Engineer: How does a small protein grip a surface that mixes exposed strand backbone, aromatic side chains, lysines and a cluster of acids? That is the problem on this DUF402 domain-containing protein from Paenibacillaceae, and our binder is a 70-residue minibinder.

The target sequence: MDDEITIQVLKYGDHLHYEWTTKLLEKTETHIFVLGEYGRKLNHYTKQKIFTVDNWTIEFFSCDLWFTVSADVVDGKINQYYCNINEPAKIKGNTVSFVDLDLDLIQRNGDWKVVDEDEFEINSVRFNYPEELIRRSRKELDNLQDRVKNNKFPFDGAIERFIEFIPK

The starting binder: QKFEEVSMYEEILKEFLEEYPEKVEELKKSGGSEEDRKKLEELKKEYREVMEEAKNSPRLSAEFRGRVLR

Predicted starting complex, target first:
């Protein structure tokens, strides 16, 4: 069974920015959970570098929602969350691709923080984001914050189901 | 043809260590307003958190990971 899933991050205009490989955990018609294995290689085409990534993550991608979730797992527990605002993913065969929209919501030590608003401003000019995309990105960040506050899927325990697949 | 292979952890640490001294010097030169002193204290807190994370785990702040991948 082919369980290798390639994650492709694009910049606006569908320019392949970087990609990495993962292992399939769960796939539905609307979303996918994957395992980021310790030591995985990330091919960064813009920077022309291959990064070795030395952590374990459970990652979530959606065809409907405007965000991703990456949960770092340490000692059998989620240590931090990284959520990125993006256009809904396209899941085709064993490839997940999405357009990064720069805005991030991170959680560390119990506190949630919006970051990279300056990068969003820079890239909205650099890549010429339409006004409607700018407004939608900010609205979806607000929606994500509400989703987190109200423990809605996938922040409802769905991610924790996969911790057992990560060595302690 | 082949890309340079680098450690994500080491690139994140490099970026933080290059940024921190410059930010501290800028805040010291600003004349010590209450706002600048609060920013300096916040920067010191951030430095300790990154260094503590580095000491206890190969994992670093998601914020700095995002910067490396920009």
């Amino acid at each position: 069974m082919d369980d290798e899933i390639t994650i492709q991050v694009l910049k606006y205009g569908d320019h392949l920015h970087y990609e990495w490989t993962t292992k399939l955990l769960e796939k539905t018609e609307t979303h996918i959970f994957v395992l980021g294995e310790y030591g995985r290689k990330l091919n960064h085409y813009t920077k022309q570098k291959i990064f070795t990534v030395d952590n374990w993550t459970i990652e979530f991608f959606s065809c409907d929602l405007w965000f991703t979730v990456s949960a770092d797992v340490v000692d059998g527990k989620i240590n931090q969350y990284y959520c990125n605002i993006n256009e809904p993913a396209k899941i085709k065969g064993n490839t997940v691709s999405f357009v990064d929209l720069d805005l991030d919501l991170i959680q560390r030590n119990g506190d949630w923080k919006v970051v990279d608003e300056d990068e969003f401003e820079i890239n909205s000019v650099r890549f010429n984001y339409p006004e409607e995309l700018i407004r939608r990105s900010r609205k979806e960040l607000d929606n994500l914050q509400d989703r987190v506050k109200n423990n809605k899927f996938p922040f409802d325990g769905a991610i924790e189901r996969f911790i057992e697949f990560i060595p302690k | 043809q082949k890309f340079e292979e680098v450690s994500m952890y080491e690139e994140i640490l490099k970026e933080f260590l290059e940024e921190y001294p410059e930010k501290v010097e800028e805040l010291k030169k600003s004349g010590g307003s209450e706002e600048d002193r609060k920013k300096l204290e916040e920067l010191k807190k951030e430095y300790r958190e990154v260094m503590e994370e580095a000491k206890n785990s190969p994992r670093l702040s998601a914020e700095f990971r995002g910067r490396v991948l920009r």

Analyst: Every structure and effect here is computed rather than measured, with each verdict resting on a rating of the predicted interface. The binder lays a short strand along a target strand and sets its last helix nearby. Each variant is compared with the template, the best design so far. Target residues are labelled as such, and all others are the binder's.

Engineer: Is M8L/R59V a favourable change for binding the target?

Analyst: Yes, it is predicted to be favourable and becomes the template. L8, in the first helix, keeps methionine's packing against target F51 and V53 and its backbone hydrogen bond to target T52. In a loop, V59 rests on target V74 as arginine did. L69 loses a backbone bond to target H17. Compact hydrophobic side chains may suit both nonpolar spots, but neither mutation can be credited alone.

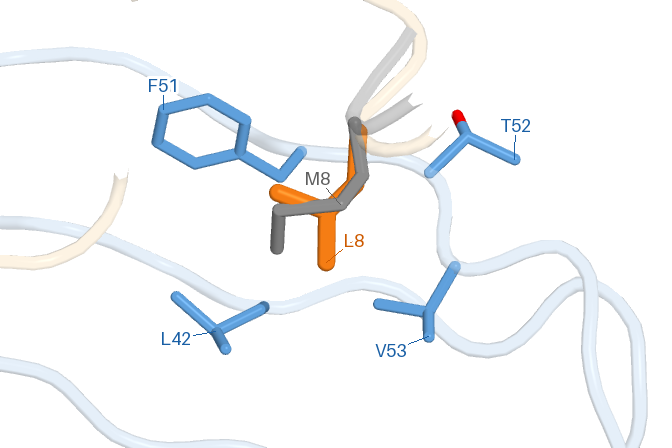
M8L beside target L42, F51, T52 and V53, with the old side chain gray, the new one orange and target residues blue. Throughout, dashed lines are the polar contacts of just the one model drawn; the text follows the consensus of the predictions, so the two can differ.

Engineer: Would E5R/E53I be preferred over the template?

Analyst: No, the template is predicted to bind better. E5, on the strand, pairs with target K41, whereas arginine puts a like charge there. I53, in the second helix, gives up glutamate's salt bridge to target R108. Losing both pairs probably outweighs the contacts that E4 and V6 gain.

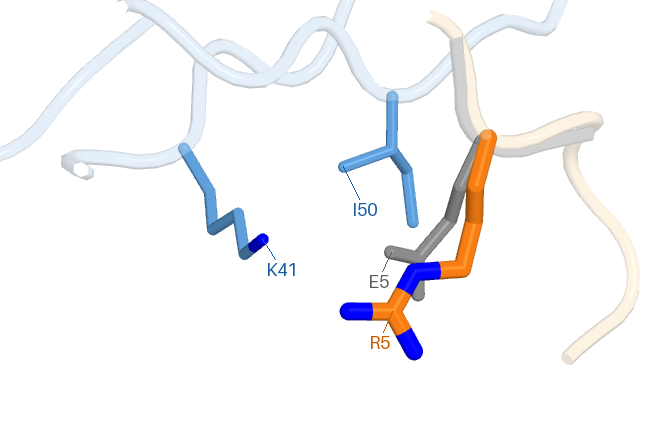
E5R with target K41 and I50.

Engineer: Does the binder bind better with P21K/G66S?

Analyst: Yes, better in the prediction, and both are kept. In the last helix, G66 only grazes target Y82, while serine hydrogen-bonds to target D104 and D116. P58 also gains packing on target V74, and V59 a backbone bond to target R108. Position 21 makes no lasting contact either way, so the hydroxyl is the likelier cause, though it is not isolated.

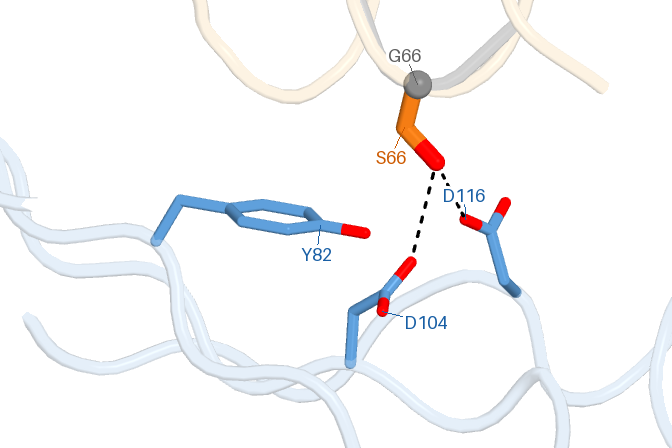
G66S with target Y82, D104 and D116.

Engineer: What consequence does S7L/A62N have for binding?

Analyst: Predicted binding becomes far weaker. In the template, S7 on the strand brushes target T52, and A62 in the last helix sits against target Y82 and I106, its backbone bonded to target Q80. The variant cannot be placed reliably, so its contacts are unknown. Asparagine may crowd that snug site, but S7L could also be responsible.

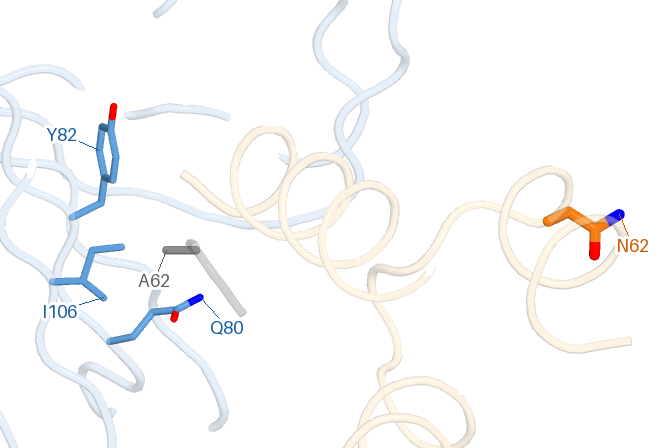
A62N laid onto the template's pose, with target Q80, Y82 and I106.

Engineer: Does E11Q improve binding, or is it a liability?

Analyst: It improves modelled binding and joins the template. This first-helix residue loses its charge but lies against target F51 either way, and V59 gains contact with target N55. Those contacts do not clearly explain the gain.

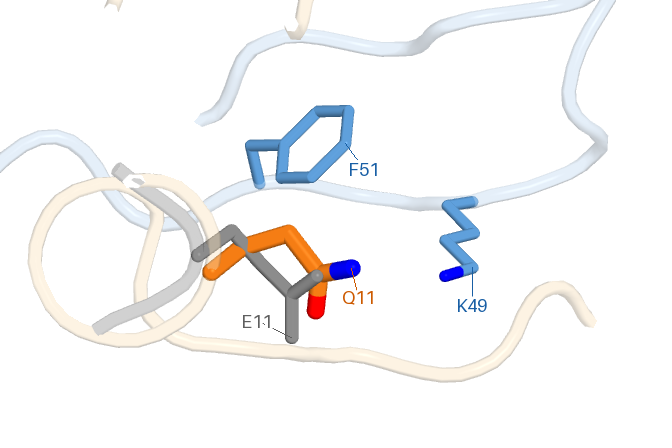
E11Q with target K49 and F51.

Engineer: Is A54Y worse at binding than the template?

Analyst: Yes, it is predicted to be worse. Neither residue at this second-helix position holds on to the target. Y9 gains contact with target D54, but P58 leaves target V74 and V59 leaves target N55 and N79, suggesting that the bulky ring disturbs the following loop.

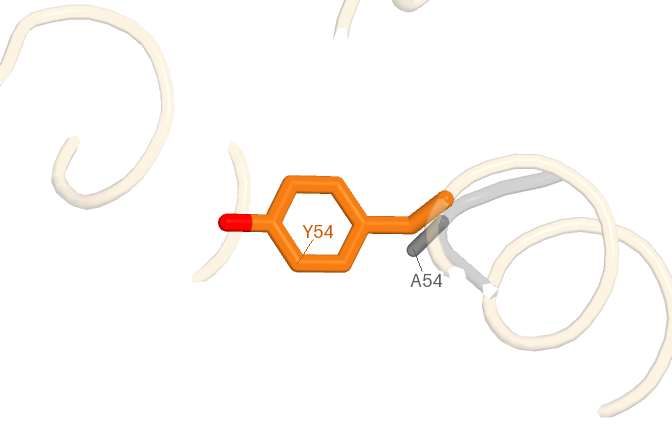
A54Y, with no target residue close enough to draw.

Engineer: Is L8F a favourable change?

Analyst: No, it is computed to be unfavourable. The ring still meets target F51 and V53, but the backbone bond to target T52 goes, and V59 loses target V74 and N79. Target K49 gains contacts with E4 and Q11, along with a like charge nearby in K14. The larger side chain may shift how the binder sits.

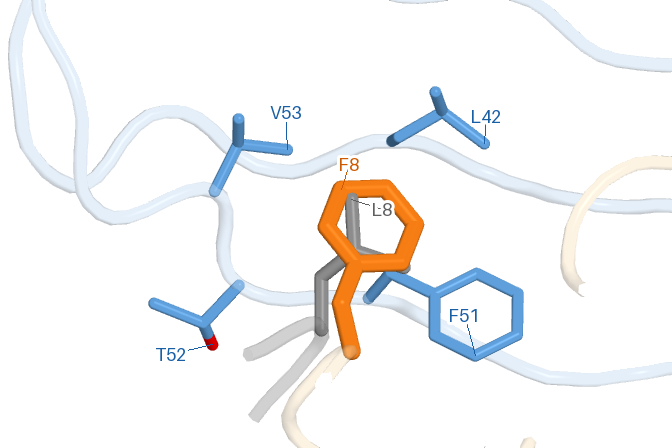
L8F with target L42, F51, T52 and V53.

Engineer: Would R67W/L69F be preferred for engaging the target?

Analyst: No, the template is expected to bind far better. In the last helix, L69 nestles among target Y18, L42 and F51. Phenylalanine loses target F51 and trades a backbone bond to target H44 for packing. W67 loses arginine's faint touch on target K47, and P58 and V59 lose packing too. The pocket may fit leucine better, though the two mutations are not separated.

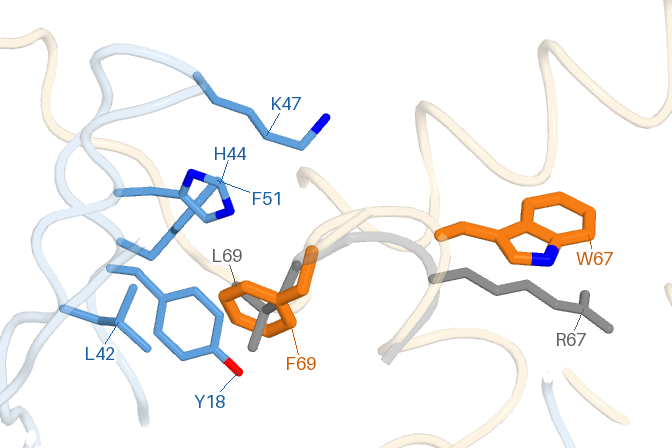
L69F and R67W with target Y18, L42, H44, K47 and F51.

Engineer: Does the binder bind better with Y9R/E25A/Y47K?

Analyst: Yes, it is predicted to, and all three carry forward. These positions in the first two helices have no stable target contact before or after, so the contacts leave the gain unexplained.

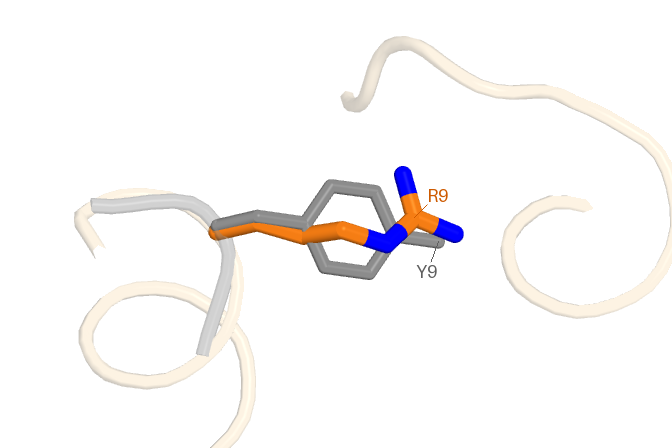
Y9R, with no target residue close enough to draw.

Engineer: What does E63A do to binding?

Analyst: Predicted binding is essentially unchanged, and the template stays. E63, in the last helix, forms a salt bridge with target K113 and leans on target V115, while alanine merely skims target I106. That bridge seems to add little, perhaps because water competes for both charges.

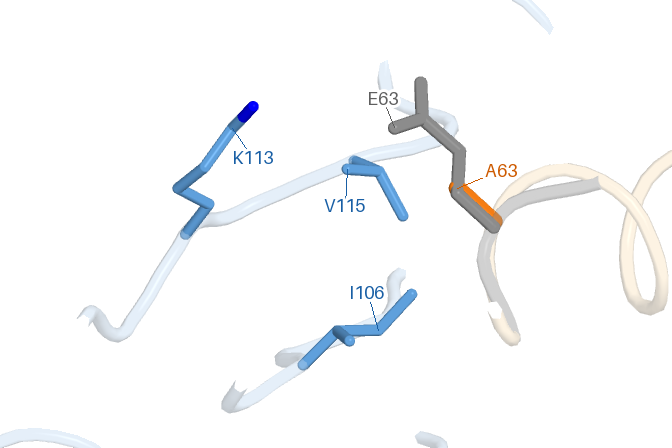
E63A with target I106, K113 and V115.

Engineer: Is F3L/S7K an improvement or a liability?

Analyst: It is a large predicted liability. F3, in the opening loop, spreads across target Y45, Q48, K49 and I50, and S7 lightly touches target T52. The variant has no trustworthy placement to compare. Leucine may cover that patch less well, but both variants that alter S7 fare badly, so F3L cannot take the blame alone.

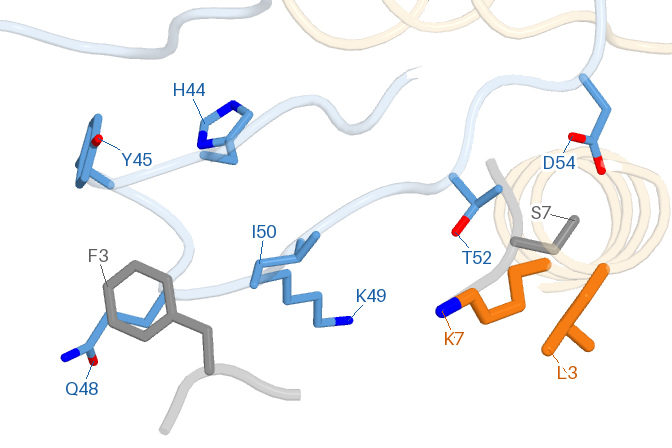
F3L and S7K laid onto the template's pose, with target H44, Y45, Q48, K49, I50, T52 and D54.

Engineer: Is S30A worse than the template?

Analyst: No, it is predicted to be equivalent, and S30 stays. Neither side chain at this first-helix position engages the target, so the hydroxyl has no interface bond to lose.

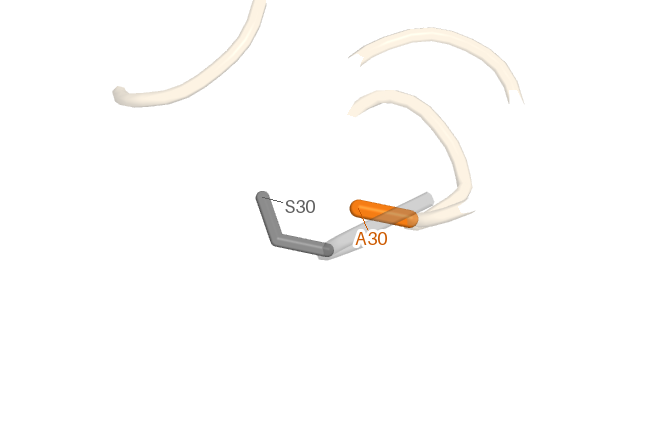
S30A, with no target residue close enough to draw.

Engineer: Is E5A/Q11E/L60R favourable for binding?

Analyst: No, the prediction is strongly unfavourable. A5 loses the salt bridge to target K41 and most of the contact with target I50. Position 11 still meets target F51, and R60 keeps the loop's backbone bond to target Q80. V6 gains packing, but P58 leaves target V74 and V68 loses its bond to target K47. Removing E5 again accompanies a decline, which implicates that acid without clearing L60R.

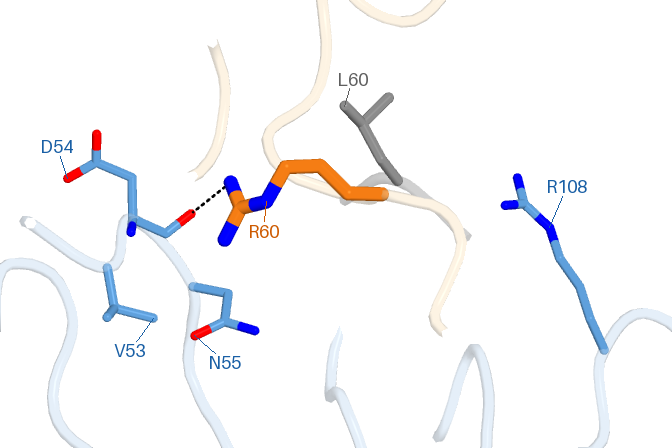
L60R with target V53, D54, N55 and R108.

Engineer: Would Q11E/S30A be preferred over the template?

Analyst: No, neither is predicted to bind better, so the template stands. E11 adds a salt bridge to target K49 while staying on target F51, and position 30 remains out of contact. The added charge pair brings no evident benefit.

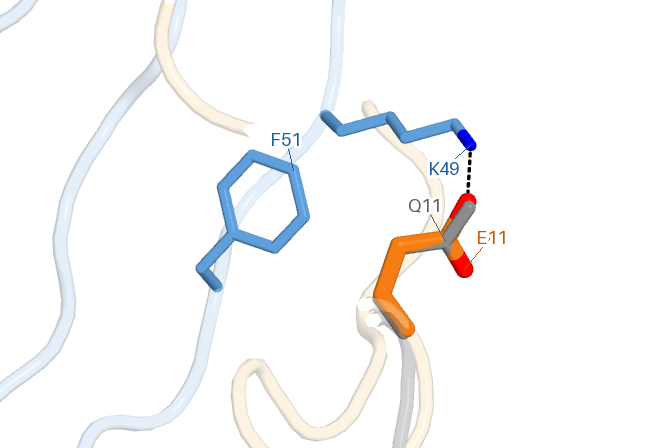
Q11E with target K49 and F51.

Engineer: Does the binder bind better with R70Y?

Analyst: No, far worse in the prediction. The terminal R70 forms salt bridges with target D116, D118 and E119, and a backbone bond to target H17. Tyrosine makes only glancing contacts, and L69 also loses its bond to target H17. A neutral ring apparently cannot replace a long, positive side chain among these acids.

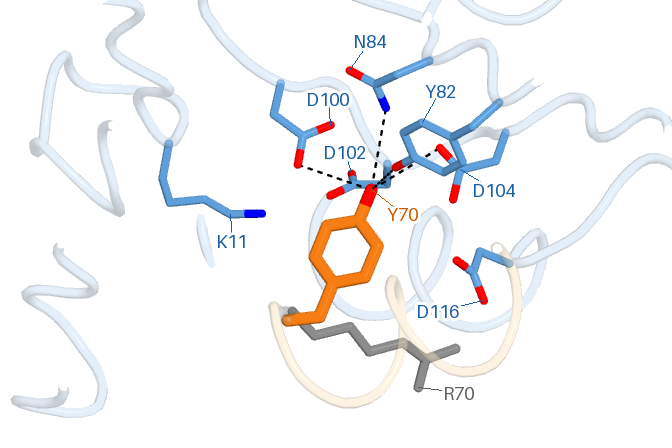
R70Y with target K11, Y82, N84, D100, D102, D104 and D116.

Engineer: What consequence does Q11E have alone?

Analyst: None to speak of for predicted binding, so Q11 stays. Glutamate again keeps target F51 and pairs with target K49. Glutamine's earlier advantage does not reappear in this template, and the decline with E5A/Q11E/L60R probably comes from one or both of the other mutations.

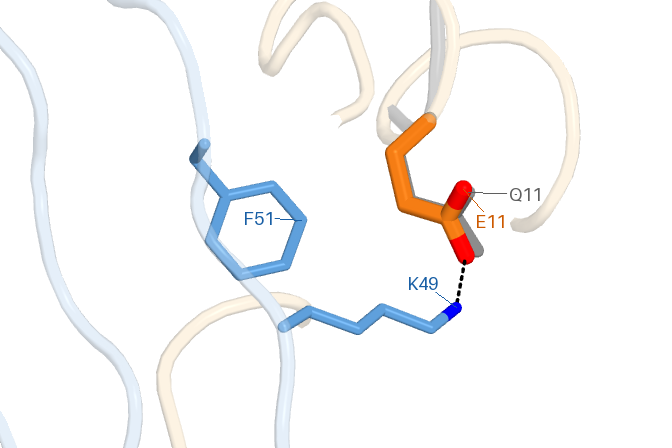
Q11E with target K49 and F51.

Engineer: Does E22R improve binding, or is it a liability?

Analyst: Neither, it is computed to be neutral and is not kept. This first-helix position has no persistent target contact with either charge, which may explain its tolerance.

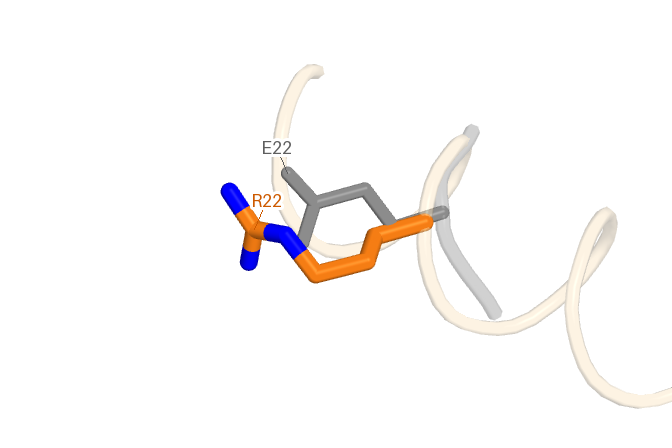
E22R, with no target residue close enough to draw.

Engineer: Is L8F/A62L/R70L worse at binding than the template?

Analyst: Yes, it is predicted to be far worse. L70 touches target E119 but loses arginine's salt bridges and the bond to target H17. L62 keeps target Y82 and I106 but swaps the backbone bond to target Q80 for packing, and E63 leaves target V115. F8 retains leucine's contacts this time. The lost charge is a likely contributor, given R70Y, though L8F also hurts alone.

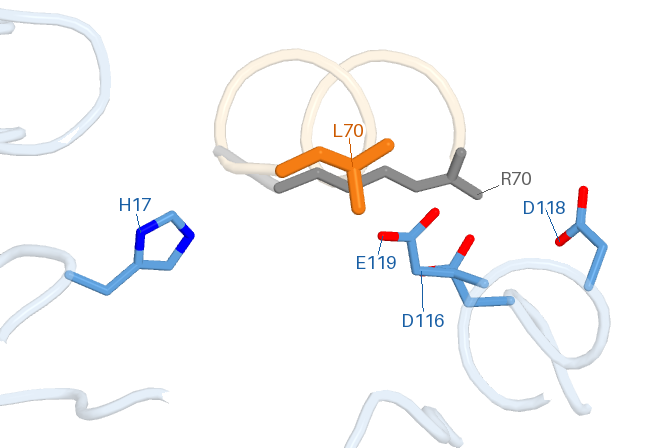
R70L with target H17, D116, D118 and E119.

Engineer: Which design comes out best overall?

Analyst: The one carrying M8L/Y9R/E11Q/P21K/E25A/Y47K/R59V/G66S. It is predicted to bind far better than the start, with a confidently modelled interface.

Its sequence: QKFEEVSLREQILKEFLEEYKEKVAELKKSGGSEEDRKKLEELKKEKREVMEEAKNSPVLSAEFRSRVLR

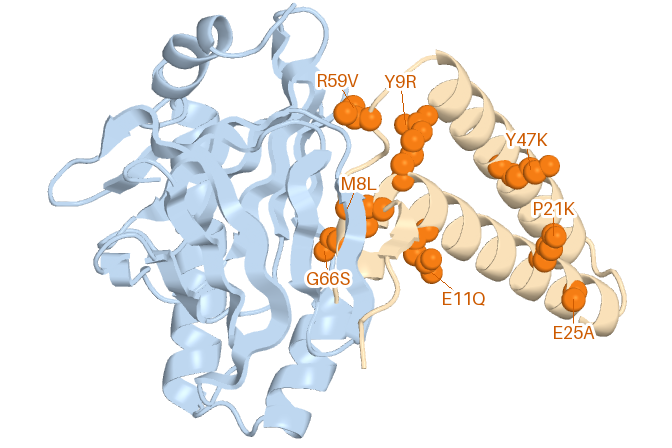
The final complex, with the target pale blue, the binder pale orange and side chains that differ from the start as orange spheres.

Engineer: So what does this target want from a binder?

Analyst: Along the strand, the predictions favour backbone pairing from E4, V6 and L8 to target I50 and T52, with leucine rather than phenylalanine at 8. They also lean towards an aromatic F3, a small S7 and an acidic E5 facing target K41, though that evidence comes from combined mutations. Either glutamine or glutamate serves at 11 in the final template.

At the other end, the clearest preference is for arginine at 70, facing target D116, D118 and E119. Combined mutations suggest a compact hydrophobic residue at 59, a small one at 62, a hydroxyl at 66 and leucine at 69. The predictions argue against removing the terminal arginine's charge or adding bulk at 8 and 54, and possibly at 62 and 69. Salt bridges are not equally valuable: those from 11 and 63 appear dispensable, while the arginine in the acidic cluster is worth protecting.